Designing an antibody against a HicB-like antitoxin protein

Our target is a protein from Methylomicrobium containing a HicB-like antitoxin domain, and our sequence may cover just one domain of it.

The target sequence: MKYVAIIEPTNKGFSAYSPDIPGYIAKGVTEESAKDALKEAISYHIEKLREVGLDIPRSYCRAETIDIAT

Our starting antibody Fv, with heavy and light variable domains: VH: EVQLVESGGGLVQPGGSLRLSCAASGFTDDKTMDHWVRQAPGKGLEWVARIVPSKGNTRYADSVKGRFTISADTSKNTAYLQMNSLRAEDTAVYYCSRESFELFRETEVWGQGTLVTVSS VL: DIQMTQSPSSLSASVGDRVTITCRASQDIRMDLAWYQQKPGKAPKLLIYSAKRLQSGVPSRFSGSRSGTDFTLTISSLQPEDFATYYCQQGRKGPYTFGQGTKVEIK

The predicted pose of the binder on its target:
Amino acid sequence: MKYVAIIEPTNKGFSAYSPDIPGYIAKGVTEESAKDALKEAISYHIEKLREVGLDIPRSYCRAETIDIAT
Amino acid sequence: EVQLVESGGGLVQPGGSLRLSCAASGFTDDKTMDHWVRQAPGKGLEWVARIVPSKGNTRYADSVKGRFTISADTSKNTAYLQMNSLRAEDTAVYYCSRESFELFRETEVWGQGTLVTVSS
Amino acid sequence: DIQMTQSPSSLSASVGDRVTITCRASQDIRMDLAWYQQKPGKAPKLLIYSAKRLQSGVPSRFSGSRSGTDFTLTISSLQPEDFATYYCQQGRKGPYTFGQGTKVEIK
Repeated sequence: MKYVAIIEPTNKGFSAYSPDIPGYIAKGVTEESAKDALKEAISYHIEKLREVGLDIPRSYCRAETIDIAT
Repeated sequence: EVQLVESGGGLVQPGGSLRLSCAASGFTDDKTMDHWVRQAPGKGLEWVARIVPSKGNTRYADSVKGRFTISADTSKNTAYLQMNSLRAEDTAVYYCSRESFELFRETEVWGQGTLVTVSS
Repeated sequence: DIQMTQSPSSLSASVGDRVTITCRASQDIRMDLAWYQQKPGKAPKLLIYSAKRLQSGVPSRFSGSRSGTDFTLTISSLQPEDFATYYCQQGRKGPYTFGQGTKVEIK
């Protein structure tokens, strides 16, 4: 199962979130540690939803680069 | 403001029945799970039952299976615990609590508790 | 069912002390462990969820950790308002069992 992760630089490192999993922003001193923290949090959330029989959030967002004429 | 209010506790003889209510207010989420947790006088916490109101699925502690039934009325935003064949060991304060799954478990709310006493 | 073995059952401590409470799960529960504080006559209050995550509004002197099936709640510098009973609860698989509790008392 795959979700798009958005990784942003911050003053003290990096943040990571998924547009398909609103409401959680992971942090880390590196891009990789922020992504790993996000992965752990999503895994916990998905496992809880499965245990209680609620639907898993759909993974349908895409990230693309757009060329801007200048 | 989000709140849970329990009601329906009281004194009952062994073998009797009671129905507890847990009325919720101020909630906007439909992805929730409602729990009943009890605490006998001077003892620790014991999880009793839960329901996912949107799906209707339930789980019970072994100590209450076949005697207690958890249900929900989503139109009234209320959960119920029907307690049948009550025993002295069911004497406890009964709490309800609600978890929200729209976000992580940041929004967990508890009621004040309602006392159930099972005594001759 | 998953058994949660909590220790110690009680402890006495002074304001400013570092306090450590442990829970052991009888099987793997991943990170699905919550810590609660309860004062007499009150409902339990969630302190930590997902083993390590602080609930909103909980002071940073509270922290949680995991090593396999062993979980620890730490209070780095005990305050007067922290004298209470503490419970762990697993949420991995129903029945969602609690530990037996740890009473933290004034020395």

The site is a helical stretch from Glu40 to Val52, together with the loop that follows it and a second loop from Ile21 to Ile25. Antibody residues carry H: or L: for the heavy or light chain, and residues without a prefix belong to the target. Numbering is sequential along each chain, with no antibody scheme. The structures are computed, and every statement about binding is a prediction from a modelled interface, with nothing measured.

1. Here's the takeaway for H:R50E + L:K93R: predicted binding deteriorates, so the starting design remains the current lead. Originally, H:Arg50 just grazes Glu51 and Val52, and L:Lys93 grazes Glu51. The variant has no reliable placement on the target. A negative charge near Glu51 could be repulsive, but we can't separate the two edits.

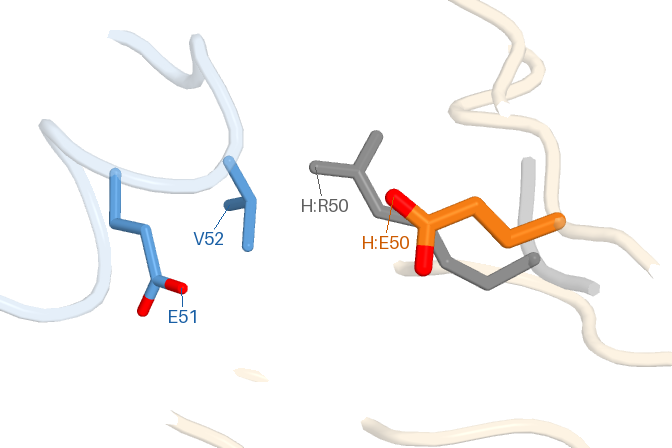
H:R50E near Glu51 and Val52, with the old side chain in gray, the new one in orange and target residues in blue. The close-ups each come from a single predicted structure, whose polar contacts are dashed; the discussion ignores those that don't recur across predictions.

2. The L:D32I + L:S50T variant is predicted to be as good a binder as the current lead, which we keep. L:Asp32 packs against Tyr44 and Lys48 and forms a salt bridge with the lysine. Isoleucine gives up the charge but touches both, plus Glu47, while L:50 stays against Tyr44. H:Glu99 now pairs with Lys48, and three polar contacts elsewhere disappear, so gains and losses may cancel.

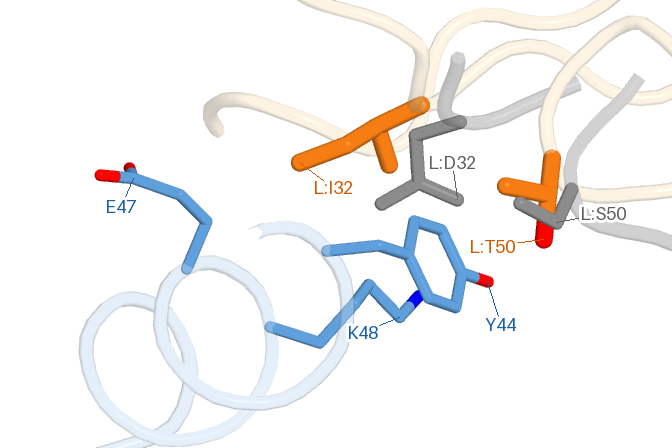
L:D32I + L:S50T with Tyr44, Glu47 and Lys48.

3. Carrying H:F101L + L:M31I, the modelled complex appears more stable than the current lead's, and both edits go forward. H:Phe101 in CDR-H3 covers Lys48, Leu49, Val52 and Leu54, whereas leucine keeps only Leu54. But L:Ile31 rests against Tyr44, which methionine only brushes, and H:Leu103 and H:Phe104 reach that ring too. Better burial of Tyr44 plausibly outweighs the losses.

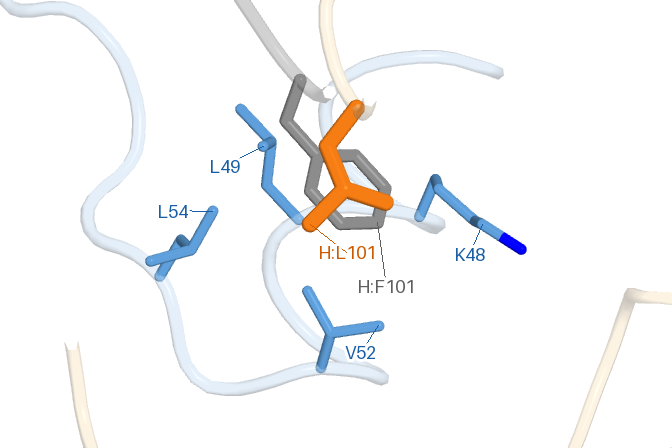
H:F101L with Lys48, Leu49, Val52 and Leu54.

4. For H:K55S + H:F104I, we'd expect weaker binding than the current lead's, so we drop the pair. Serine trades lysine's Leu54 packing and Asp55 salt bridge for a hydrogen bond to the Val52 backbone. H:Phe104 lies against Tyr24, Ala41 and Tyr44, while isoleucine reaches only Gly23. H:Leu101 and H:Leu103 lose contacts too, suggesting a looser hydrophobic fit across CDR-H3.

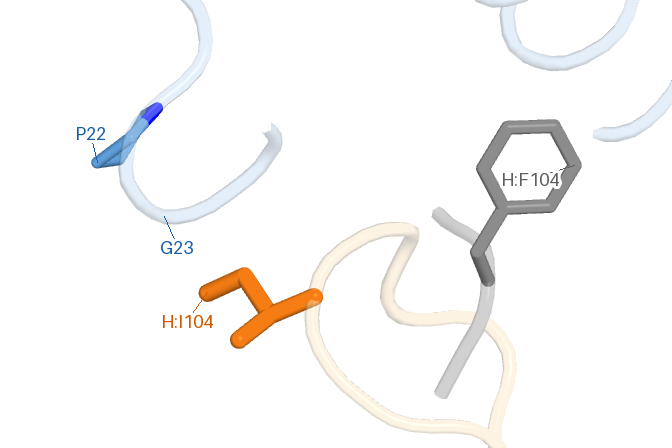
H:F104I with Pro22 and Gly23, the old binder laid onto the new pose.

5. For the binder carrying H:E106D + L:G91K, predicted association is on par with the current lead, which stays. Neither acid at H:106 makes a lasting target contact. L:91 hydrogen-bonds to Lys48 through its backbone, and lysine preserves that bond, consistent with the unchanged outcome.

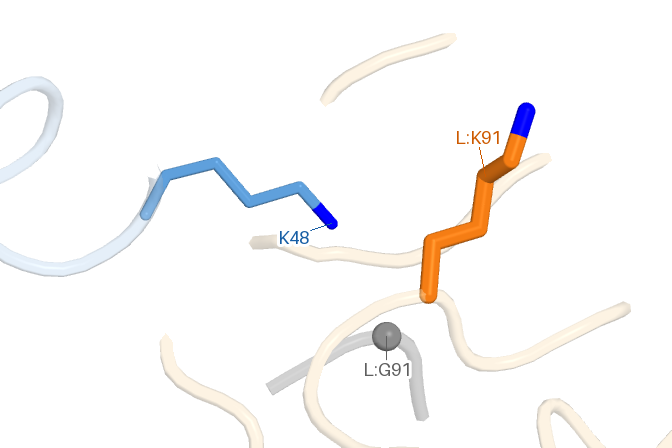
L:G91K beside Lys48.

6. Consider H:L101S + L:D32E: predicted affinity falls far below the current lead's, and we keep neither edit. In the lead, H:Leu101 touches Leu54, and L:Asp32 both packs against and hydrogen-bonds to Tyr44. The variant gives no trustworthy pose. Serine removes hydrophobic surface and the longer glutamate may crowd the helix, so either could contribute.

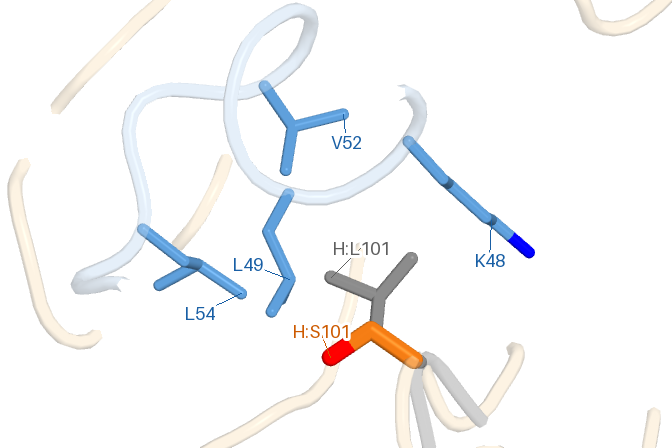
H:L101S with Lys48, Leu49, Val52 and Leu54.

7. The takeaway for L:R30Y + L:R92L is that predicted binding improves, making this the current lead. Both arginines form salt bridges with Glu47. In their place, L:Tyr30 lies along Glu40, Ser43 and Tyr44, and L:Leu92 covers Tyr44 and Glu47. The framework residue L:Arg66 also gains a salt bridge with Glu40. Exposed charge pairs compete with water, so broader packing may be worth more on this helix face.

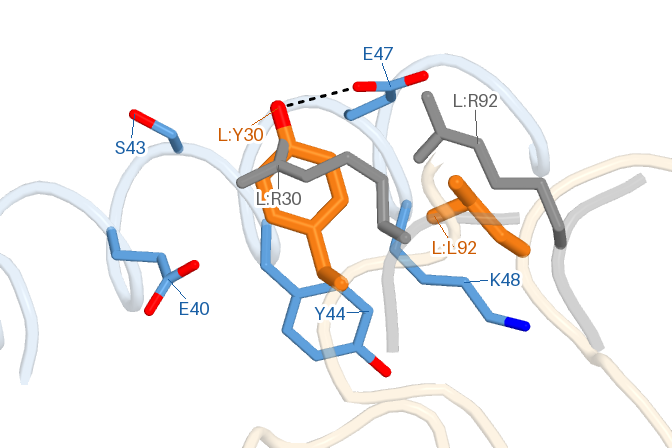
L:R30Y + L:R92L with Glu40, Ser43, Tyr44, Glu47 and Lys48.

8. The L:D32V + L:L92T variant is computed to bind about as well as the current lead, and isn't adopted. Valine loses aspartate's hydrogen bond to Tyr44 and salt bridge with Lys48, but packs against Tyr44 and Glu47. Threonine leaves those same two residues and only skims Glu51. Perhaps one position takes over the packing that the other gives up.

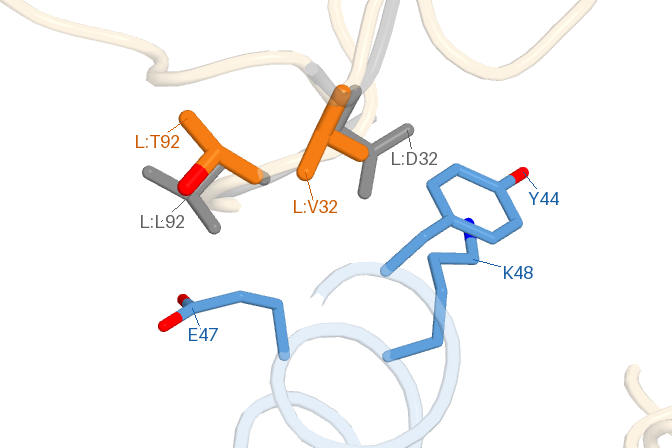
L:D32V + L:L92T with Tyr44, Glu47 and Lys48, the old binder laid onto the new pose.

9. With L:Y30P + L:D32Y, the modelled complex appears far less stable than the current lead's, so we discard both. The edits remove L:Tyr30's ring from the helix and L:Asp32's carboxylate from Tyr44 and Lys48, and no dependable pose emerges. Proline might distort CDR-L1, or tyrosine might be too bulky at L:32.

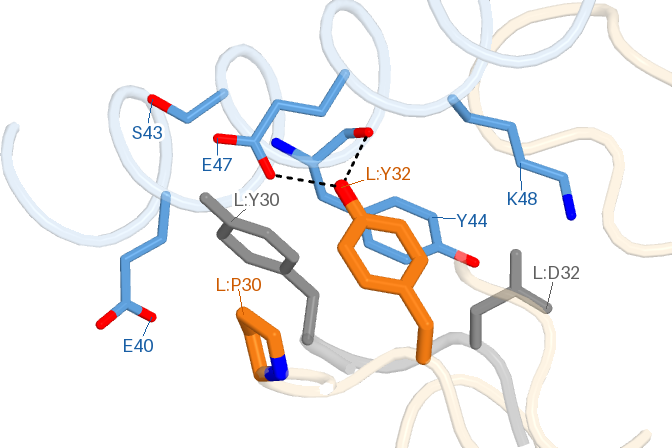
L:Y30P + L:D32Y with Glu40, Ser43, Tyr44, Glu47 and Lys48.

10. For L:G91N, we'd expect much weaker binding than the current lead's, and glycine stays. The backbone hydrogen bond to Lys48 survives, and H:Phe104 even gains Gly23, so the contacts don't explain the drop. Nor can we say that only glycine fits, since lysine is tolerated in variant 5, on an earlier lead.

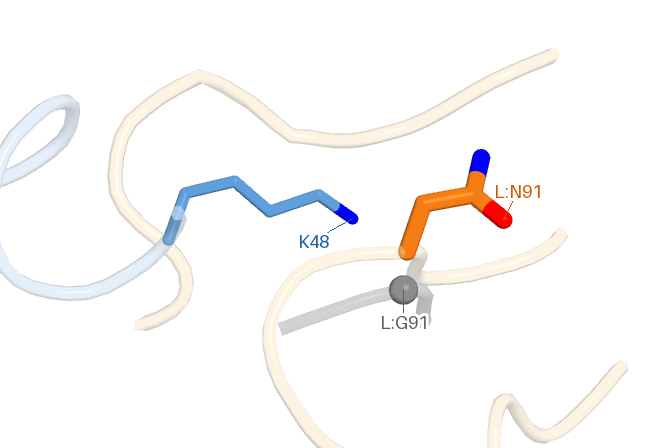
L:G91N beside Lys48.

11. With H:R105N + L:Y30W, predicted association matches the current lead, which we retain. H:105 has no consistent target contact in either form. Tryptophan keeps tyrosine's packing against Glu40, Ser43 and Tyr44 and adds a hydrogen bond to Glu47. Either aromatic ring seems able to cover this patch, with no evident benefit from the extra bond.

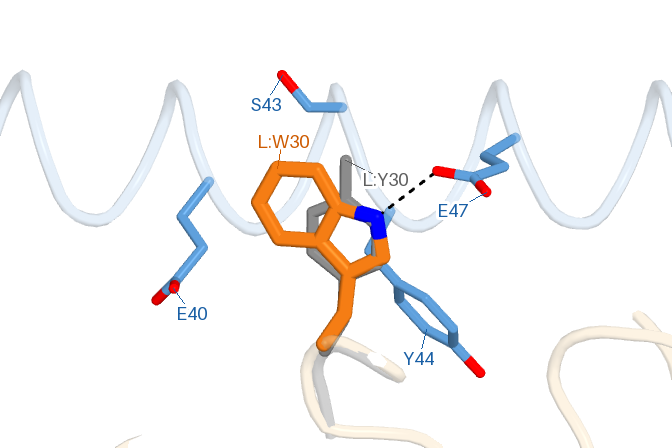
L:Y30W with Glu40, Ser43, Tyr44 and Glu47.

12. Consider L:Y30E + L:G91T: computed affinity is sharply lowered, and the current lead stands. The variant can't be placed with confidence, so we can't follow L:30's helix packing or L:91's backbone bond to Lys48. Glutamate replaces a ring with a negative charge near Glu40 and Glu47, which could repel. Yet variant 10 shows that an edit at L:91 alone can be very costly.

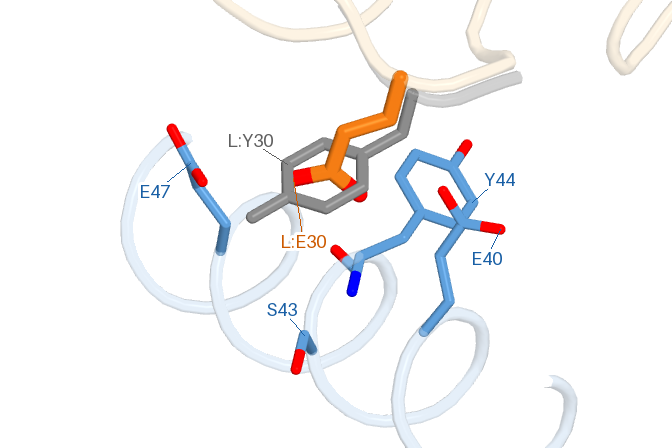
L:Y30E with Glu40, Ser43, Tyr44 and Glu47, the variant laid onto the earlier design's pose.

13. Here's the takeaway for H:F104L + L:L92Y: predicted binding deteriorates greatly, and neither edit goes forward. Leucine at H:104 keeps the contact with Tyr24. Tyrosine at L:92 keeps Tyr44 but loses Glu47, while L:Tyr30 loses Ser43 and L:Tyr96 stops packing against Glu51. The larger ring may shift the light chain, though these modest changes don't fully explain so large a drop.

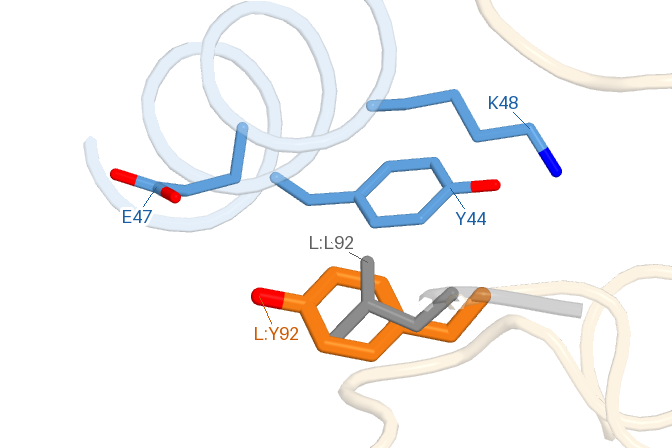
L:L92Y with Tyr44, Glu47 and Lys48.

14. The H:N57W variant is predicted to be a worse binder than the current lead, so asparagine stays. In CDR-H2, H:Asn57 hydrogen-bonds to the backbone of Val52, whereas tryptophan simply leans on Gly53. Backbone groups at the end of a helix often lack partners, so a small polar side chain probably suits this spot better.

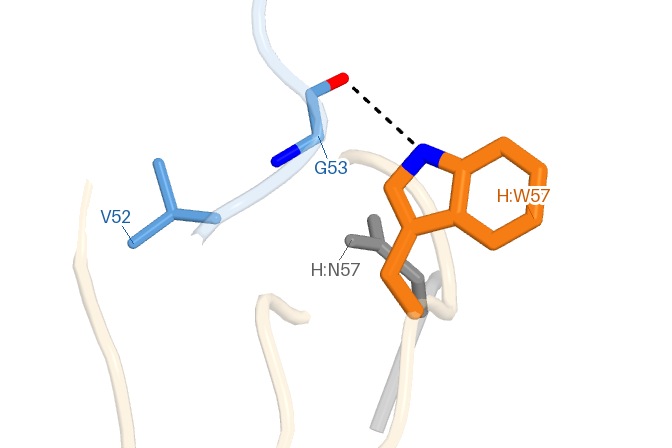
H:N57W with Val52 and Gly53.

15. Carrying H:L103Q + L:L92I, the modelled complex appears as stable as the current lead's, and the lead is unchanged. Glutamine gives up H:Leu103's packing against Tyr44 and His45 without a steady replacement. Isoleucine at L:92 keeps Tyr44 and Glu47 and adds Lys48. The effects may offset each other, or both may be small.

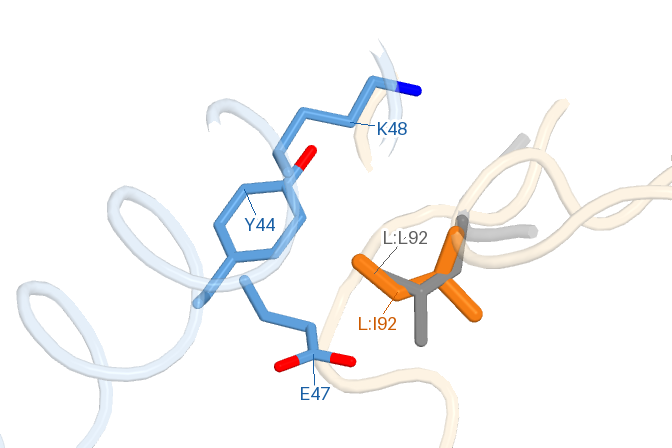
L:L92I with Tyr44, Glu47 and Lys48.

16. For L:D32G, we'd expect stronger binding than the current lead's, and this variant takes its place. Aspartate packs against and hydrogen-bonds to Tyr44 and pairs with Lys48, while glycine hardly reaches Tyr44. Elsewhere, L:Ile31 gains Ala41, and L:Arg53 packs against Tyr24 and hydrogen-bonds to the Ile25 backbone, although L:Tyr96 leaves Glu51. Removing the side chain may let the neighbours settle closer and spare the cost of burying a charge.

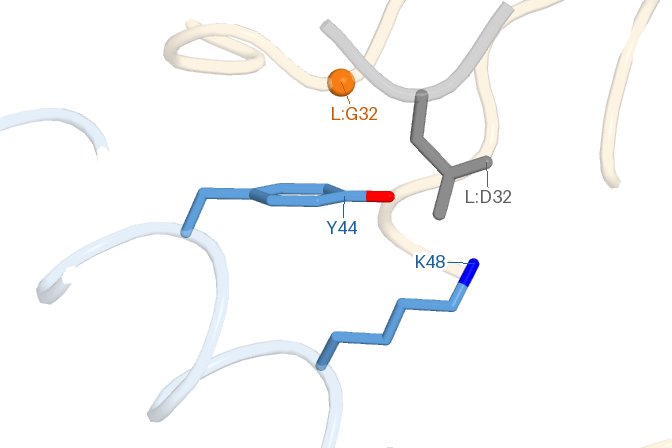
L:D32G with Tyr44 and Lys48.

17. For the binder carrying H:N57S + H:L103M, computed association is level with the current lead, which we keep. Serine preserves asparagine's hydrogen bond to the Val52 backbone, fitting our reading of variant 14. Methionine retains leucine's contacts with Ile21 and His45 but loses Tyr24. Both edits keep the general chemistry of their positions.

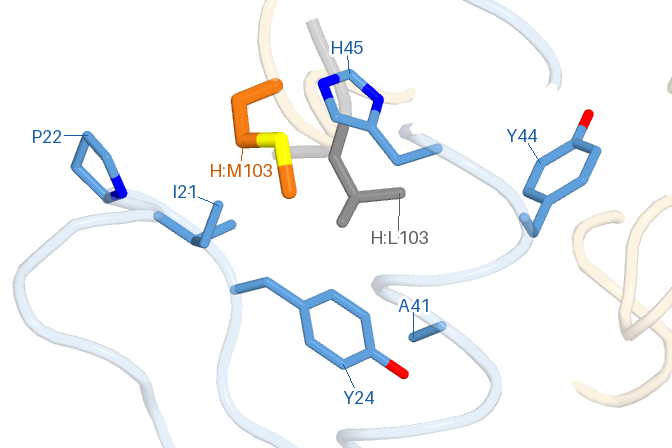
H:L103M with Ile21, Pro22, Tyr24, Ala41, Tyr44 and His45.

18. Consider H:K55S: predicted affinity is neither raised nor lowered, so the current lead remains. Lysine rests against Leu54, whereas serine only brushes Val52 and Leu54. H:Asn57 also loses its bond to the Val52 backbone, so that bond appears dispensable, and tryptophan's bulk may matter in variant 14. The result also points toward H:F104I as the costly edit in variant 4, although the background differs.

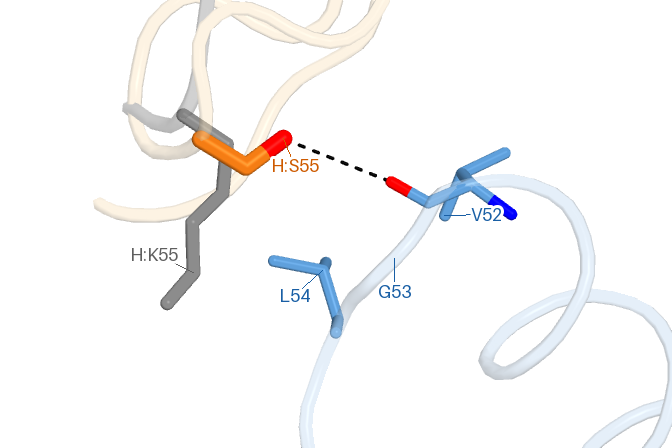
H:K55S with Val52, Gly53 and Leu54.

The best design overall is variant 16, carrying H:F101L + L:R30Y + L:M31I + L:D32G + L:R92L. It is predicted to bind far better than the start, with a confidently modelled interface.

Its sequence: VH: EVQLVESGGGLVQPGGSLRLSCAASGFTDDKTMDHWVRQAPGKGLEWVARIVPSKGNTRYADSVKGRFTISADTSKNTAYLQMNSLRAEDTAVYYCSRESLELFRETEVWGQGTLVTVSS VL: DIQMTQSPSSLSASVGDRVTITCRASQDIYIGLAWYQQKPGKAPKLLIYSAKRLQSGVPSRFSGSRSGTDFTLTISSLQPEDFATYYCQQGLKGPYTFGQGTKVEIK

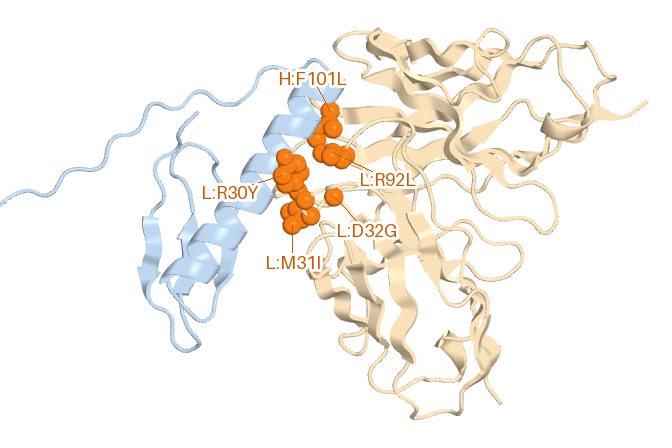
The final complex, with the target in pale blue, the binder in pale orange and side chains that differ from the start as orange spheres.

So what does this target want? The predictions favor light-chain packing around Tyr44 and Glu47: an aromatic ring at L:30, isoleucine at L:31, and leucine or isoleucine at L:92. Those preferences come from paired edits. The one isolated gain is glycine at L:32, even at the price of a salt bridge. Around this core, H:Glu99 and the L:Gly91 backbone meet Lys48, H:Arg50 and H:Arg59 pair with Glu51, and L:Arg66 pairs with Glu40.

At the loops, the predictions favor leucine at H:101 against Leu54, and a small polar residue at H:57 near the Val52 backbone. Leucine or methionine at H:103 covers Ile21 and the neighbouring helix residue His45, while L:Arg53 holds Tyr24 and Ile25.

They argue most directly against asparagine at L:91 and tryptophan at H:57. With less certainty, because the edits come in pairs, they disfavor glutamate at H:50 or L:30, proline at L:30, glutamate or tyrosine at L:32, threonine at L:91, tyrosine at L:92, serine at H:101, and replacing the ring of H:Phe104 with an aliphatic side chain.